Mutating a minibinder against a DUF4031 domain-containing protein

The target was a DUF4031 domain-containing protein, or possibly one domain of it. Its site combined a helix face with neighboring strands and loops, and the binder was a helical minibinder of 90 residues. Every structure, and every gain, loss or tie in binding, was computed rather than measured.

Target sequence: MTVYVDSLMSRGWKMRGHSVKNCHMFTDGDISELHDMAEAIGMKRSWFQNKRVPHYDLREVRRNDAIKLGAVSVTNREAVLIWRKMK

Starting binder sequence: SEESFEEQFMKLLSLLPKKDKQKLINLYEELAEEYEEEDEEYYDAFIENATKIISNATGIDAEDISILLEMLAYDEPLETIYEIILEMAQ

Co-folded model of the target and the binder:
Amino acid sequence: MTVYVDSLMSRGWKMRGHSVKNCHMFTDGDISELHDMAEAIGMKRSWFQNKRVPHYDLREVRRNDAIKLGAVSVTNREAVLIWRKMK
Amino acid sequence: SEESFEEQFMKLLSLLPKKDKQKLINLYEELAEEYEEEDEEYYDAFIENATKIISNATGIDAEDISILLEMLAYDEPLETIYEIILEMAQ
Repeated sequence: MTVYVDSLMSRGWKMRGHSVKNCHMFTDGDISELHDMAEAIGMKRSWFQNKRVPHYDLREVRRNDAIKLGAVSVTNREAVLIWRKMK
Repeated sequence: SEESFEEQFMKLLSLLPKKDKQKLINLYEELAEEYEEEDEEYYDAFIENATKIISNATGIDAEDISILLEMLAYDEPLETIYEIILEMAQ
């Protein structure tokens, strides 16, 4: 049962100038584990992205907090391999 | 490393001949007639076939292309990916 964080990446394709880096936090287990981690690092439940891969978007500080609490950092390649197994 | 997935995709598309960009356009439009917007099989069909088109045209490793497309599809509907293709096909 594991909560993962992938790599920090810039967002958007129509934007110019300053960009904010985010990563995705997701789980291959029970979704309650993801929500518990999100609460523990100070995120609001309303920030949850209930998409094809359910996740939260984290900036660097919260990403570091998640790792301290046991989230596993993965490369983007590793993240995709996990998603493929979840299907 | 600091580029968005969309910017990485735009760079990849810039390597494609016009005919191969048109293949991607045709692929999306054909699948859009068959699948519902949020159908997981729709995403899988598009990503698999788009990967083949791009890999065959560029020689870039298919797995690297599929990883990029999966990361794009993480946050964005396929329509957004299609809009990028249309813009680059001009």

The target helix presented Asn76, Arg77, Val80, Trp83 and Arg84, the strands His24 and Asp57, and the loops Arg11, Gly12, Trp13, Arg52 and Val53. The binder laid its fourth helix across this surface, with further contacts from its N-terminal loop and its first, third and fifth helices. Each mutant was made from the incumbent, the best binder so far, and compared with it.

Upon mutation to S4A, F5Y, E6Q and E70M, the complex was predicted to form less readily. Binder residues Ser4, Phe5 and Glu6 had lain along the target's Met9 to Trp13 loop, while binder Glu70 had paired with target Lys87. Methionine cannot form that salt bridge, but the mutant had no reliable pose in which to trace the cause.

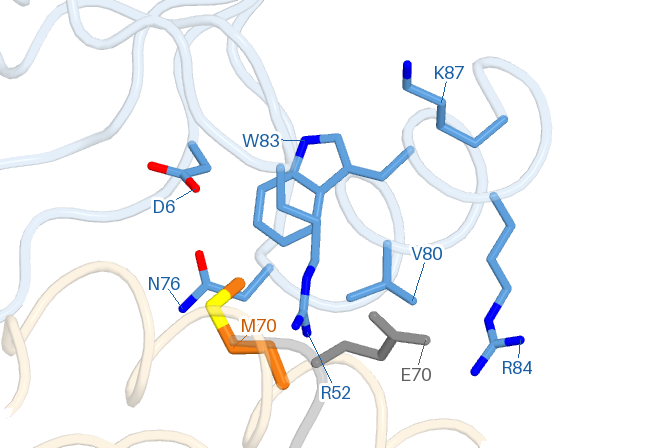
E70M is shown near target Val80, Trp83 and Lys87, with the old side chain gray, the new one orange and target residues blue. Throughout, dashed lines are the polar contacts of just the one model drawn; the discussion ignores those that don't recur across predictions.

With E70K and E87L swapped in, the design ended up a much weaker predicted binder. Its placement was uncertain. Binder Glu87 had only grazed target Trp13, so the likelier cause was the charge reversal at binder position 70, which had faced the target's positive Lys87.

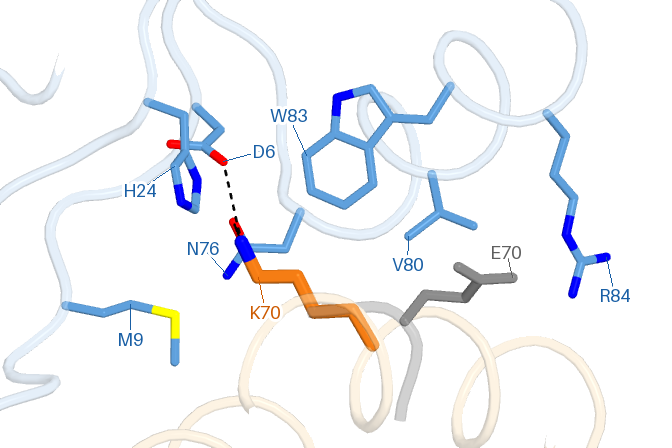
E70K is shown with target Val80, Trp83 and Arg84.

Combining E3L, D44E, E70Y and E87Q had essentially no effect on computed binding, and the incumbent stayed. Binder positions 44 and 70 lost their salt bridges to target Lys87, while the new tyrosine rested against target Val80 and Arg84. Binder Glu63 also lost its pairing with that arginine. Aromatic packing may have offset these losses.

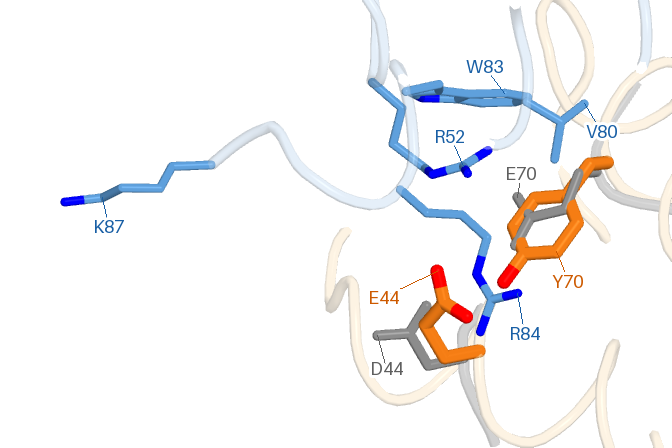
E70Y and D44E are shown with target Val80, Arg84 and Lys87.

The E6P, E70Q, D75P and I84A mutant was modelled as a weaker binder than the incumbent. No dependable pose emerged. Binder Asp75 had formed a salt bridge with target Arg11 and a hydrogen bond with target His24. A proline side chain offers neither, and either proline could have disturbed its helix.

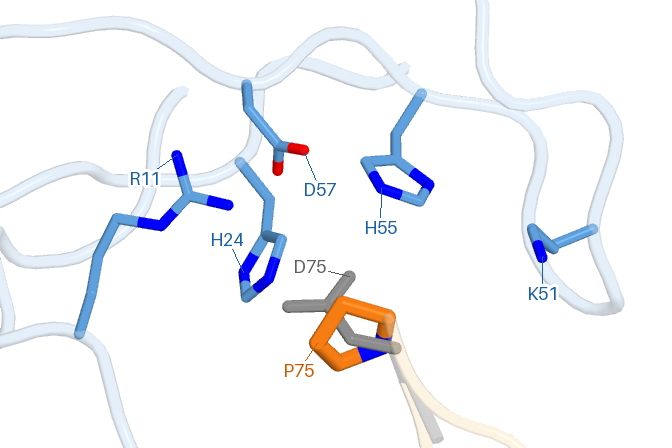
D75P is shown with target Arg11, His24 and Lys51.

Upon introduction of E2D and E63K, the modelled complex formed less readily. Binder Glu2 had paired with target Lys21, and binder Glu63 with target Arg84. A lysine facing that arginine might have been repelled, although the new contacts could not be established.

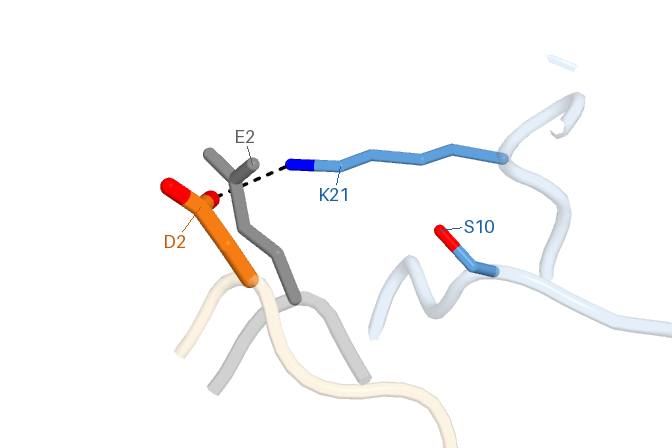
E2D is shown with target Ser10 and Lys21.

Swapping in S4A, D44E, E70L and D75G left a much weaker predicted binder, which could not be placed with confidence. Its fourth helix had given up the acids that paired with target Lys87 and Arg11, and glycine may also have loosened the end of that helix.

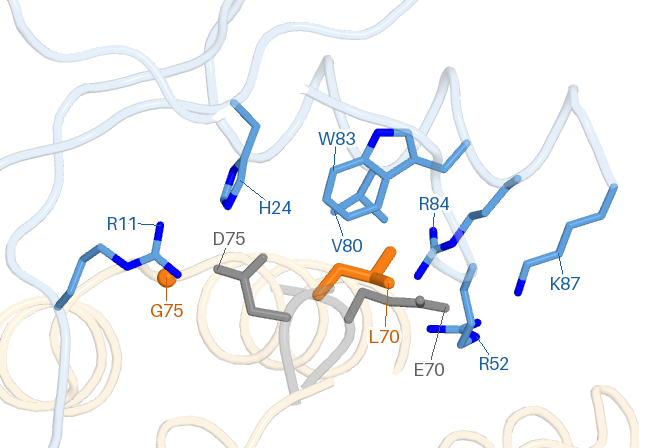
E70L and D75G are shown laid onto the earlier design's pose, near target Arg11, His24 and Lys87.

Together, Y43W and Y74W greatly improved predicted binding, and this mutant became the incumbent. Binder Trp43, in the third helix, lay against target Arg52 as the tyrosine had. Binder Trp74, in the fourth, kept target His24, Val53 and Trp83, left His55, and reached Phe26 and Ala79. Binder Asp44 gained a salt bridge to target Arg52, and binder Glu70 a hydrogen bond to target Trp83. The larger ring plausibly filled a hydrophobic recess more fully, but neither mutation was tried alone.

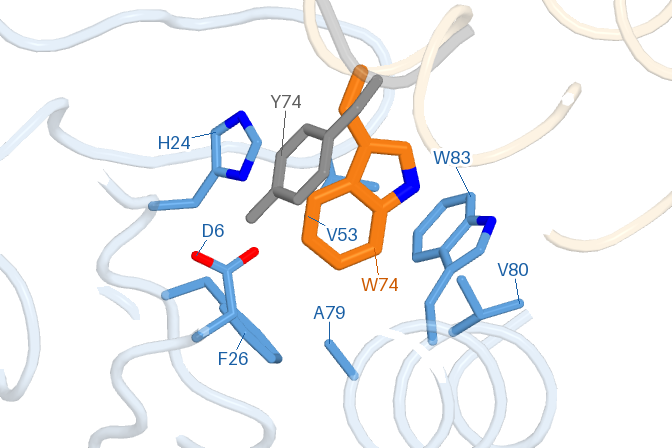
Y74W is shown with target His24, Phe26, Val53, Ala79 and Trp83.

The S4A, E6W, E70Y and L72E mutant was a far weaker predicted binder than the new incumbent. Binder Glu6 had hydrogen-bonded to the backbone of target Gly12, and binder Glu70 had engaged target Arg52 and Trp83. Binder Leu72 had made no lasting target contact, so a charge there may have harmed the binder's own fold. Without a trustworthy pose, these causes remained conjecture.

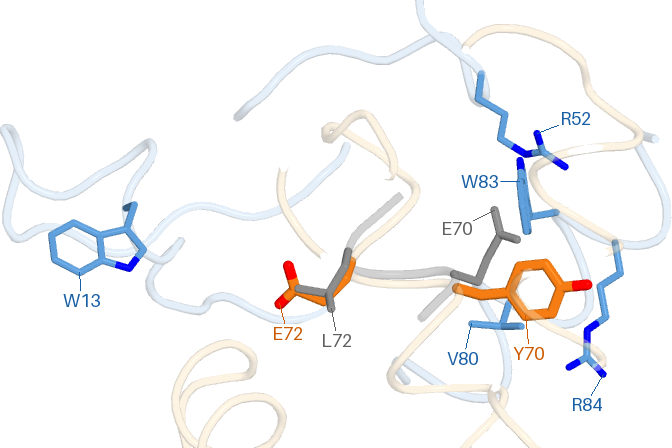
E70Y and L72E are shown with target Trp13, Arg52 and Trp83.

Upon mutation to E6V, D44S, T80W and I84L, the complex was expected to form less readily. Binder Val6 lost the hydrogen bond to target Gly12 and only brushed target Trp13, while neither Trp80 nor Leu84 in the binder's fifth helix held a steady contact. Binder Ser44 gave up salt bridges to target Arg52 and Lys87. Both flanks of the interface appeared to loosen.

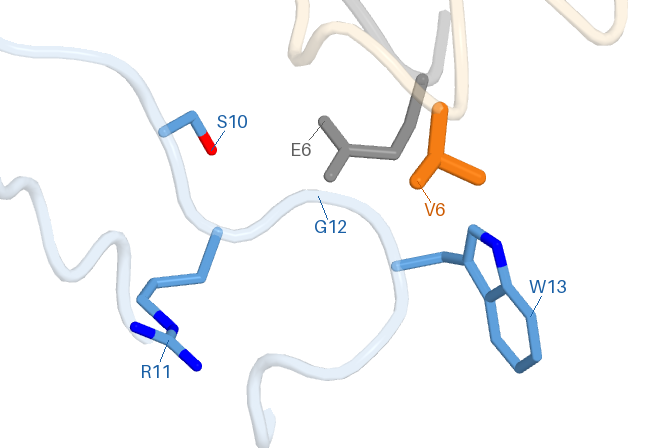
E6V is shown with target Arg11, Gly12 and Trp13.

With E70D and E87Q swapped in, the binder ended up weaker in the prediction. Binder Asp70 paired with target Arg52 and Arg84 but lost the glutamate's packing and hydrogen bond with target Trp83, and binder Gln87 picked up target Met15. Since position 70 kept its charge, the shorter reach may have mattered.

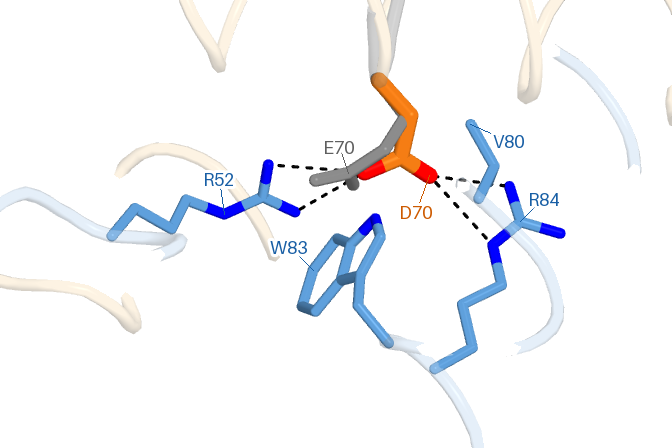
E70D is shown with target Arg52, Trp83 and Arg84.

F5E with M71I weakened computed binding. Binder position 5 traded packing against target Met9 and Asn76 for a salt bridge to target Arg11 and a hydrogen bond to Asn76. Binder Ile71 kept the methionine's partners, but binder Glu70 lost its hydrogen bond to target Trp83, and binder Trp74 its packing there. The new polar contacts apparently did not make up the difference.

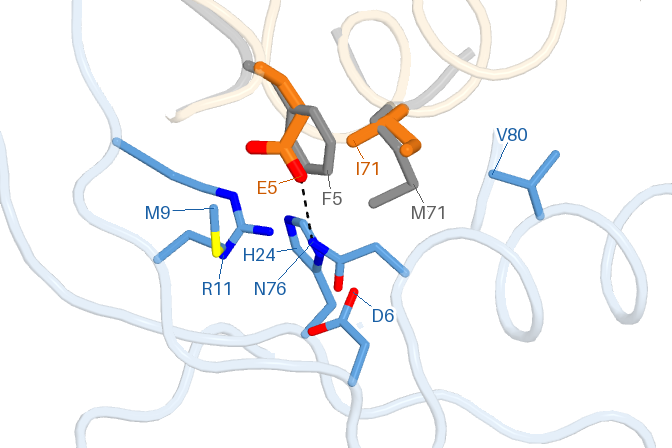
F5E and M71I are shown with target Met9, Arg11, Asn76 and Val80.

The F9Y and D75N mutant was predicted to bind far more weakly than the incumbent. Binder Asn75 hydrogen-bonded to target Arg11 and His24, but the neutral amide could not keep the salt bridge to Arg11. This suggested that the charge was valuable even near the target's acidic Asp57. Binder position 9 had no stable target contact before or after, though an effect on folding remained possible.

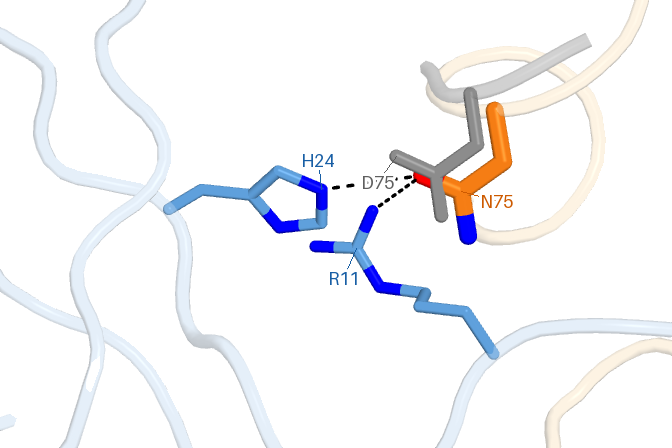
D75N is shown with target Arg11 and His24.

Upon introduction of E2Y, I67S, T80Q and E83D, the modelled complex formed far less readily. Binder Ile67 had packed against target Arg77 and Val80, whereas serine offered only a hydrogen bond to Arg77. Binder Glu63 lost its salt bridge to that arginine, and binder Trp74 its contact with target Trp83. Lost hydrophobic cover on the target helix probably outweighed the new contact between binder Tyr2 and target Met9.

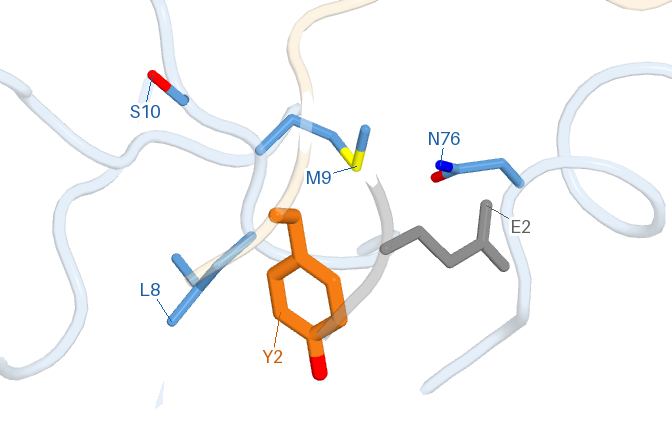
E2Y is shown with target Leu8, Met9 and Ser10.

Swapping in F5L, E40D, W74V and E76D gave a stronger predicted binder, which became the incumbent. Binder Val74 retained target His24, Val53 and Trp83 without reaching Phe26 or Ala79. Binder Leu5 kept target Met9, binder Asp40 held target Arg52 without the former salt bridge, and binder Asp76 made no steady contact. Meanwhile, binder Met71, Ala73 and Asp75 gained packing against target Trp83, Arg52 and Arg11, respectively. The smaller valine may have let the fourth helix settle closer, so filling the recess was apparently not the only way to improve the fit. The gain could not be assigned to any one mutation.

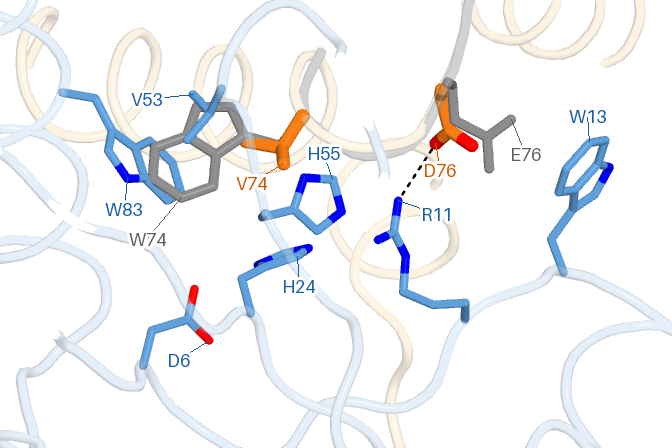
W74V and E76D are shown with target Arg11, His24, Val53 and Trp83.

V74F with E87P greatly weakened predicted binding. Binder Phe74 kept the valine's partners and added target His55, much like the original tyrosine. Binder Pro87 lost a salt bridge to target Lys14, and binder Ser4 came away from target Arg11 and Gly12. Since position 74 had accommodated rings before, proline in the fifth helix was a plausible cause, though the ring may also have suited this incumbent poorly.

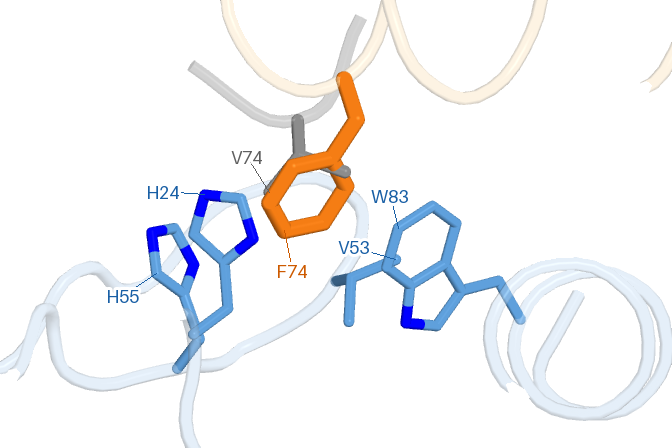
V74F is shown with target His24, Val53, His55 and Trp83.

The S4A, I67F, E70L and L72F mutant was computed to be a far weaker binder than the incumbent, and its pose was unresolved. Alanine removed the hydroxyl of binder Ser4 beside target Gly12, and leucine removed the acid paired with target Arg52. Phenylalanine may also have been too bulky where binder Ile67 had met target Arg77 and Val80.

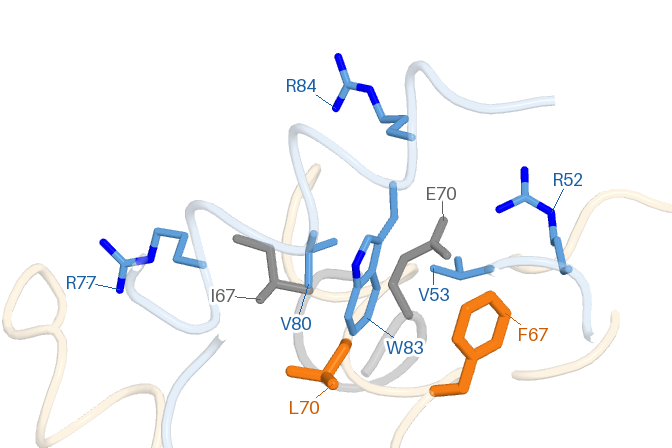
E70L and I67F are shown with target Arg52, Arg77 and Val80.

Upon mutation to E6R and M71P, the complex was predicted to form far less readily. Binder Arg6 kept none of the glutamate's contacts with target Arg11, Gly12 and Trp13, perhaps partly through repulsion from Arg11. Binder Pro71 still touched target Val80 and Trp83, but it lost target Asn76 and probably strained the fourth helix.

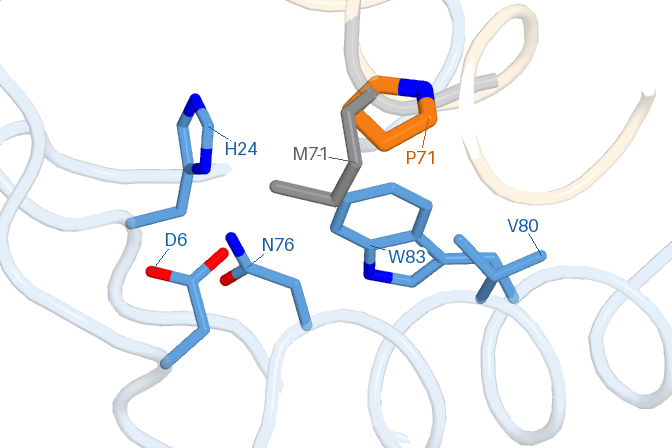
M71P is shown with target Asn76, Val80 and Trp83.

The best design overall carried F5L, E40D, Y43W, Y74V and E76D, with position 74 having passed through tryptophan. It was predicted to bind far better than the starting design, and its interface was modelled with confidence.

Final binder sequence: SEESLEEQFMKLLSLLPKKDKQKLINLYEELAEEYEEEDDEYWDAFIENATKIISNATGIDAEDISILLEMLAVDDPLETIYEIILEMAQ

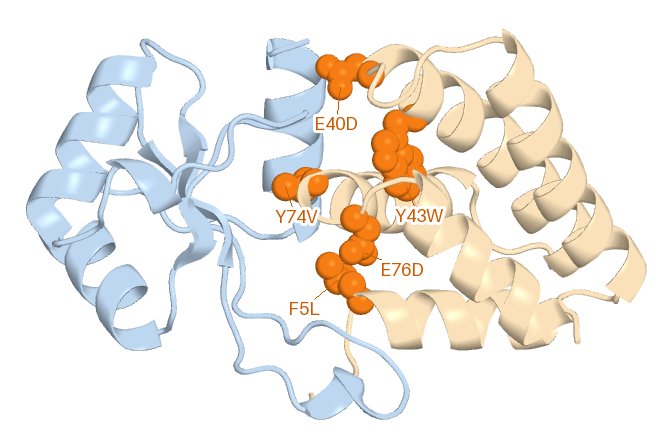
The whole final complex is shown with the target pale blue, the binder pale orange and the side chains that differ from the start as orange spheres.

For this target, the predictions favored a helix with a hydrophobic center and acidic borders, although mutations always came in groups and each preference was therefore an inference. Binder Ile67 and Met71 covered the target helix around Val80. Binder position 74 called for hydrophobic packing against target His24, Val53 and Trp83, with tryptophan and valine each appearing in an improved design. Beside it, the predictions favored a charged binder Asp75 facing target Arg11 and His24. Glutamate was the best-supported choice at binder position 70, though tyrosine was tolerated in one combination. Binder Asp40, Asp44 and Glu70 gathered around target Arg52, while binder Glu63 and Asp64 paired with target Arg84 and Arg77.

On the flank, the predictions favored binder Ser4 and Glu6 hydrogen-bonding to the backbone of target Gly12, a hydrophobic binder residue 5 against target Met9, and binder Ile84 against target Trp13. They disfavored mutants that turned interface acids into lysine or arginine, removed the charge of binder Asp75, replaced binder Ile67 with a small polar or bulky aromatic residue, or put proline into the binder's helices.